Q: The target is the ankyrin repeat protein B domain protein from Shigella flexneri.

Target sequence: MPFAPIHPSAMLLIMATGQTQQLITLFKQLPILPEKEIIEIITAQNSVGTPALFLAMMNGHTDNVKIFMQEIQSLVDNHIIHEDNLVKLLQTKSANETPGLYISMLYGFDEIIDIFLNALTTPIALRAFKQKTGDEYFSHENT

Starting minibinder sequence: MLEERIREILRNAKSPGEAIVSLVELLRELREEYGEDSEAQRREFADSFRRAANSDESFFRFR

Backbone model:
């Protein structure tokens, strides 16, 4: 294989092609890395700027999306990465600004939709949304 | 009712990202108002979205 042991392009290939076992193996290698390296891998983008997570969502690779989100939540719960990274991933979008959740809903990938809607309505996601929009109007639209 | 509220969100949003934020807010309001948080509720929400987004009145054409 031409890849270094833990290179961001490995995440891209795994997610785009739906290689679930390789995804599990990759995540087992992440917790011993510095947070910055973990972030580069989980936010890896292809040459046009589209993230690996979006590619799995767009292609309907449900098991990869499920495992990816479960593993990210585990990294946050164990304080290996900051919860801001979960918020960023929940808002994953293509190079053309299309949110992964939107395209999943449009194509009817029901389990992917459920995973993201459930994550976005939890207290952790709410706190993370408020942190992201603290300088924006979002928190003041309740009137 | 739900489908129409979603259609209004899609009509008023300036981008798909804004639409998603508004849709998440709507789902949270529904959960607080009716006290439900179930897979069936989330699936009905997604089905209503798909019907609204696939109508000739949907606002975002992707790709």

A: Every structure and binding outcome discussed here is a computational prediction, not a measurement.

Q: What comes of F to L at position 49? This helix 3 phenylalanine rests against target Y102, M105 and L106.

A: The variant underperforms the starting design in silico. It has no reliable pose, so one can only infer that leucine covers this hydrophobic patch less well.

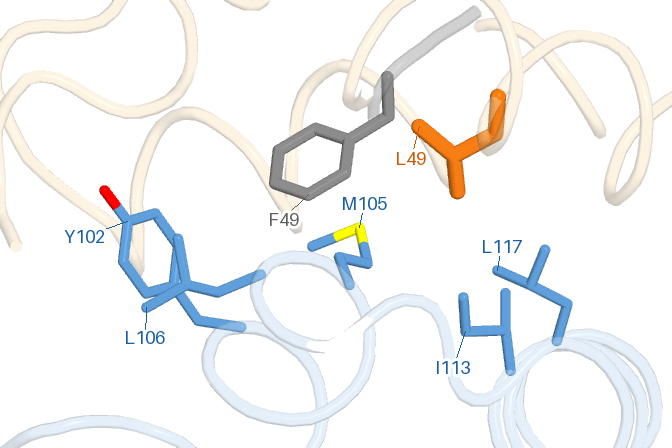
F to L at position 49, with the old side chain gray, the new one orange and target residues, including Y102, M105 and L106, blue. These views use one predicted model apiece and draw its polar contacts as dashes; the description keeps to bonds found in a majority of the models.

Q: What about F to R at position 60, R to P at 61 and R to I at 63? In the binder's tail, F60 grazes target Y102, R61 has no stable partner and R63 lies against target Y107.

A: Together they are predicted to strengthen binding greatly, and this variant becomes the parent. R60 holds no lasting contact, but P61 meets target T98 and Y102, and I63 nestles against target F54, M58 and I103. The binder's backbone at 59, 62 and 63 hydrogen-bonds to target Y102, T98 and N96, respectively, and binder L10 also reaches that tyrosine. The tail seems to become an anchor, though no single mutation can take the credit.

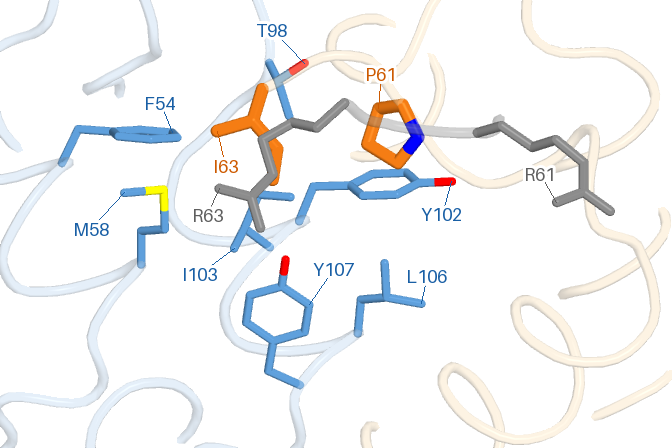
R to I at position 63 and R to P at 61 near target F54, M58, T98 and Y102, with the old binder overlaid on the new pose.

Q: Next come P to M at position 16, V to T at 21 and A to W at 53. The old residues touch target Y102, F129 and, faintly, L106, respectively.

A: This variant falls far below the parent in silico and yields no dependable pose. Lost proline rigidity, added polarity or tryptophan's bulk could each contribute.

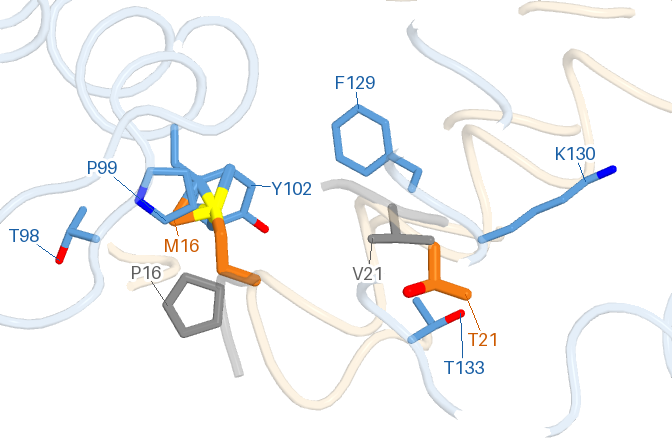
P to M at position 16 and V to T at 21, with target P99, Y102 and F129.

Q: And P to V at position 16 alone, replacing the helix 2 proline beside target Y102?

A: Binding is predicted to weaken sharply. No trustworthy pose emerges, but proline's ring may shape this end of the helix in a way valine cannot.

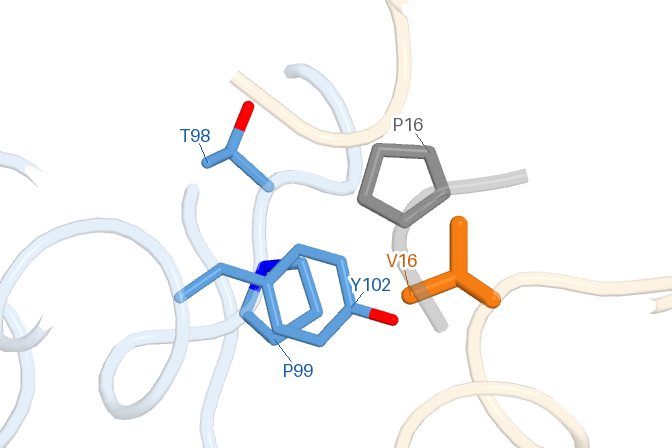
P to V at position 16, beside target T98, P99 and Y102.

Q: How about R to F at position 28, R to L at 42 and S to G at 58? Binder R28 touches target L126, R42 contacts target L117 and N118 and salt-bridges to D114, and S58 has no regular contact.

A: The combination underperforms heavily in silico. The binder shifts, placing F28 against target L117, L120 and T121, and L42 against target D110, I113 and D114, while G58 stays unengaged. Trading a salt bridge for a hydrocarbon beside two acids is a plausible cost.

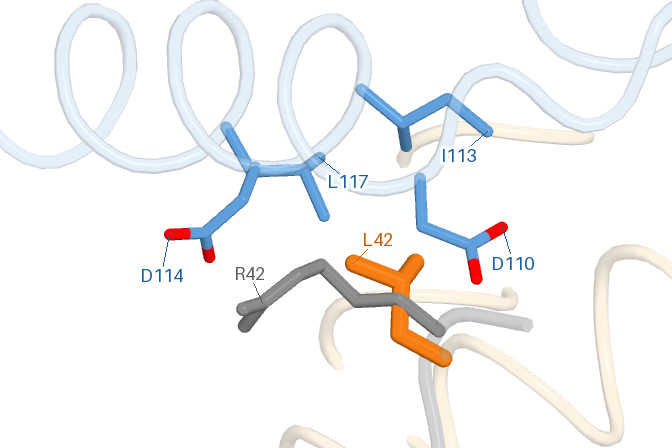
R to L at position 42 near target D110, I113 and D114, with the old binder overlaid on the new pose.

Q: What of G to S at position 17, F to K at 62 and I to F at 63? Binder G17 skims target E97 and P99, F62 leans on target N96, and I63 sits against target F54, M58 and I103.

A: These are predicted to weaken binding. S17 still only skims the surface. The tail keeps its backbone hydrogen bonds, but K62 loses the packing against target N96, and F63 exchanges target F54 for Y107. A salt bridge from binder E25 to target K130 also disappears. Poorer tail fit may be responsible, though the mutations are not separated.

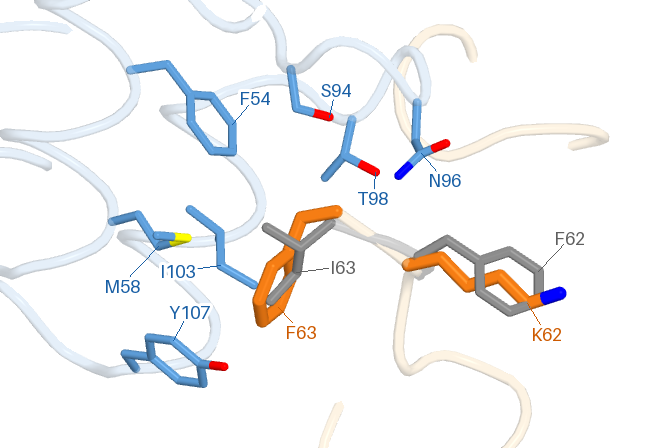
I to F at position 63 and F to K at 62, with target F54, M58, N96 and Y107.

Q: Binder P61 lies against target T98 and Y102. What does P to V at position 61 do?

A: It underperforms the parent by a wide margin in silico. Valine only brushes target Y102, suggesting that proline supplies both packing and a useful bend in the tail.

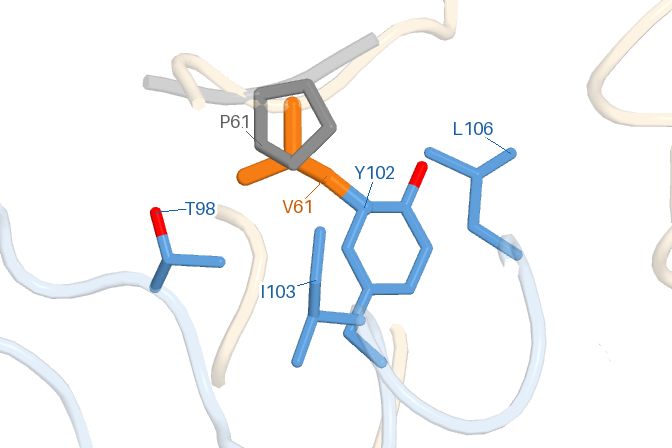
P to V at position 61, near target T98 and Y102.

Q: And V to F at position 24, where the helix 2 valine touches target L120?

A: Predicted binding weakens. The ring reaches target L101 and Y137 as well as L120, but binder V21 loses target F129. Extra bulk may disturb neighboring packing.

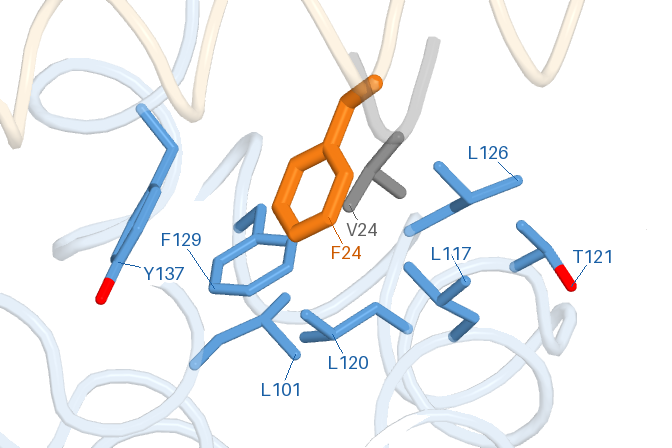
V to F at position 24, among target L101, L120, F129 and Y137.

Q: What about F to Y at position 59, whose backbone hydrogen-bonds to target Y102?

A: The variant underperforms in silico. That bond persists, and binder A19 gains contact with the same target tyrosine, so the contacts do not explain the decline.

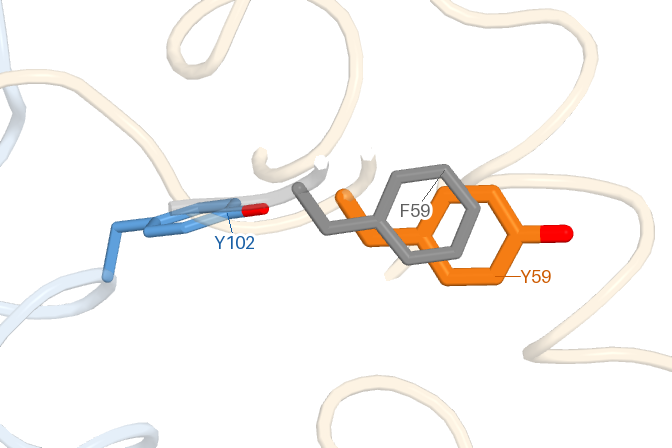
F to Y at position 59, with target Y102.

Q: In helix 1, binder L10 also touches target Y102. How does L to H at position 10 fare?

A: It is predicted to weaken binding substantially. Histidine keeps the contact and adds a hydrogen bond, but the pose moves, and binder P16, L27 and R42 lose target Y102, T121 and L117, respectively. A polar group here may favor a poorer overall alignment.

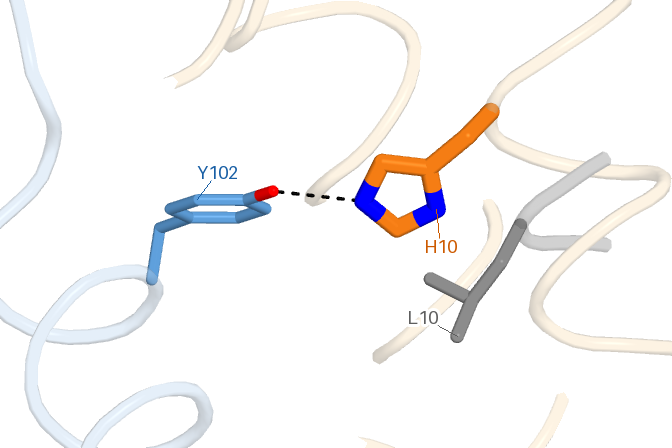
L to H at position 10, with target Y102.

Q: What happens with I to R at position 20? This helix 2 isoleucine sits among target P99, L101, Y102 and F129.

A: The variant does far worse in silico, with no convincing pose. A long, charged side chain is probably costly to bury in such nonpolar surroundings.

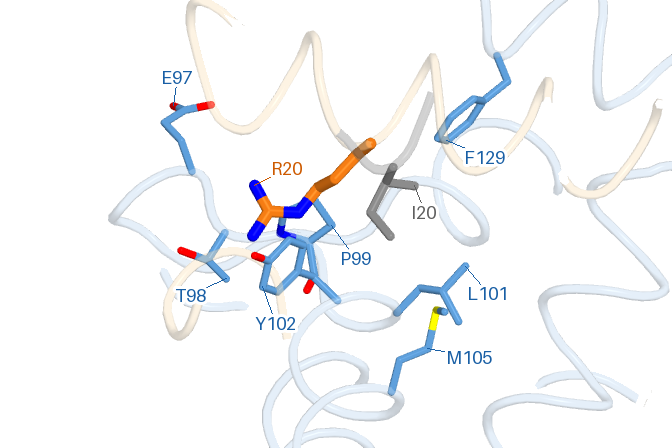
I to R at position 20 near target P99, L101, Y102 and F129, with the variant overlaid on the parent's pose.

Q: And F to V at position 59, again at the backbone hydrogen bond to target Y102?

A: A large loss in binding is predicted. The bond vanishes, and binder L10, P61 and I63 lose target Y102, T98 and F54, respectively. Valine branches close to the backbone and may distort the tail, whereas tyrosine preserves the bond and costs less.

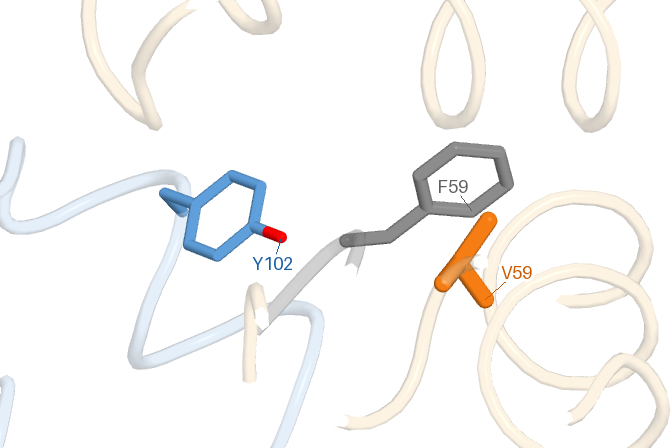
F to V at position 59, with target Y102.

Q: Consider G to W at position 17, R to K at 42 and F to W at 49. Binder G17 grazes target E97 and P99, R42 pairs with target D114, and F49 covers target Y102, M105 and L106.

A: This set strongly underperforms in silico. W17 reaches target Q91, K93, P99 and F129, but K42 has no stable contact and W49 loses target L106. Those losses may outweigh the added surface, or the larger rings may crowd the interface.

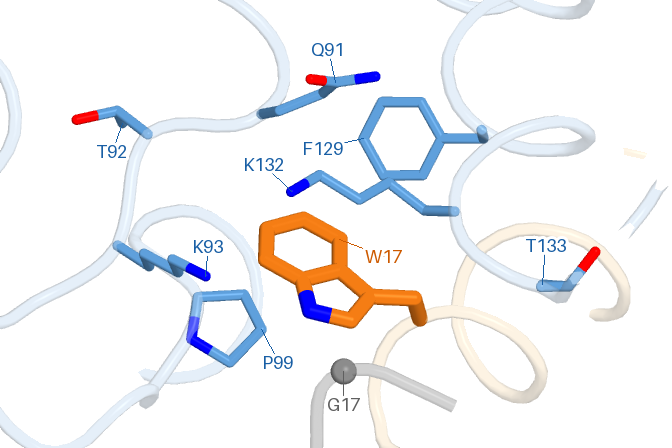
G to W at position 17, with target Q91, K93, P99 and F129.

Q: What does P to L at position 16 do, at the contact with target Y102?

A: It is predicted to weaken binding markedly. Leucine touches target T98, P99 and Y102, yet binder L10 loses target Y102 and binder R42 loses target L117. Taken with the valine result, this suggests that proline's geometry matters more than hydrophobic area.

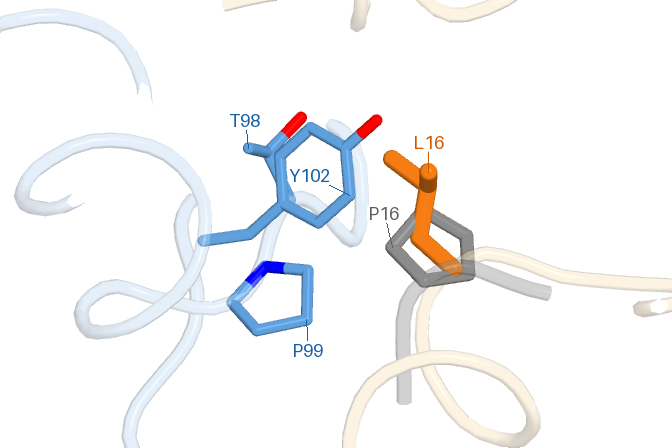
P to L at position 16, beside target T98, P99 and Y102.

Q: How about E to R at position 39? This helix 3 glutamate sits near target D114, another negative charge.

A: The variant outperforms the parent in silico and takes its place. Arginine makes only glancing contact with target D114, so the gain probably reflects relief of repulsion rather than a firm salt bridge.

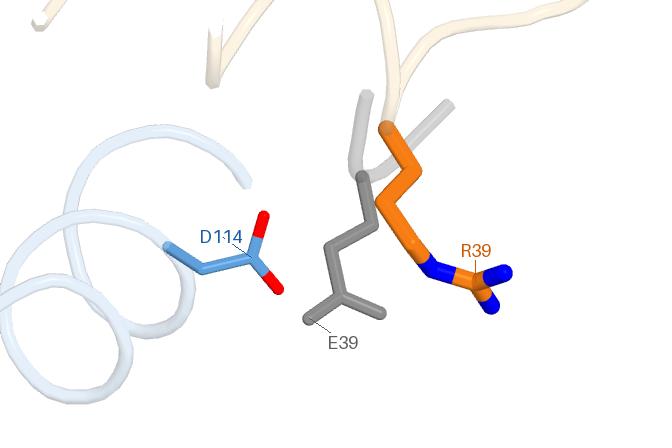
E to R at position 39, with target D114.

Q: And I to V at position 20, R to L at 28 and S to Y at 38? Binder I20 contacts target P99, L101 and Y102, R28 touches target L126 near the positive K130, and S38 has no steady partner.

A: Against the new parent, binding is predicted to weaken. V20 adds target F129, L28 touches target L117 and L126, and Y38 hydrogen-bonds to target D114. However, the binder shifts, and its L27 and R31 lose their packing against target T121, which may outweigh those gains.

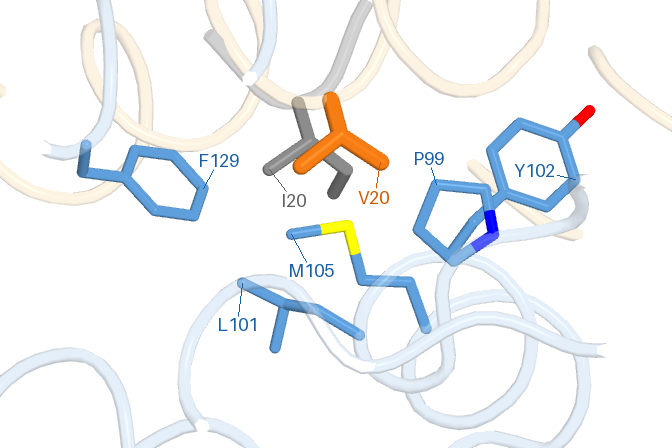
I to V at position 20, among target P99, L101, Y102 and F129.

Q: Which design is best overall?

A: The current parent, which far outperforms the start in silico. It carries E to R at position 39, F to R at 60, R to P at 61 and R to I at 63.

Final sequence: MLEERIREILRNAKSPGEAIVSLVELLRELREEYGEDSRAQRREFADSFRRAANSDESFRPFI

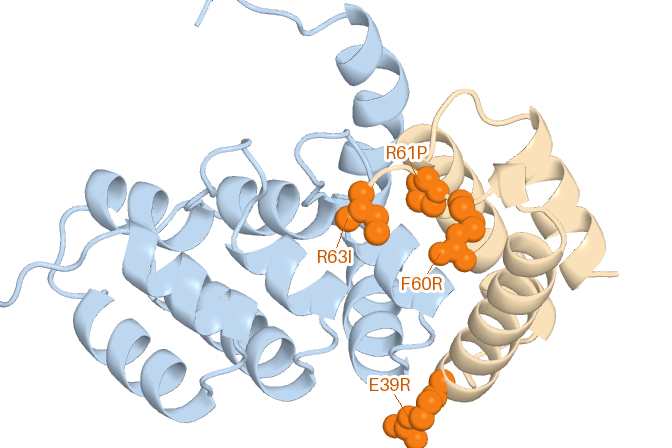
The final complex, with the target pale blue, the binder pale orange and side chains that differ from the start as orange spheres.

Q: What does this target want from a binder?

A: The predictions favor nonpolar packing around target Y102, supplied by binder L10, P16, I20, F49 and P61. They also favor an anchored tail, with phenylalanine at 59, proline at 61, backbone hydrogen bonds to target N96, T98 and Y102, and isoleucine at 63 against target F54, M58 and I103.

Along helix 2, the modest aliphatic side chains V21, V24 and L27 suit target F129, L120 and L117. Helix 3 favors positive charge, with R42 and R43 pairing with target D114 and D110, and R39 replacing a nearby acid.

The predictions discourage replacing either proline, putting polar or charged groups at binder positions 10 and 20, shrinking 49 or enlarging 24. Added local contacts tend not to pay when they displace existing ones.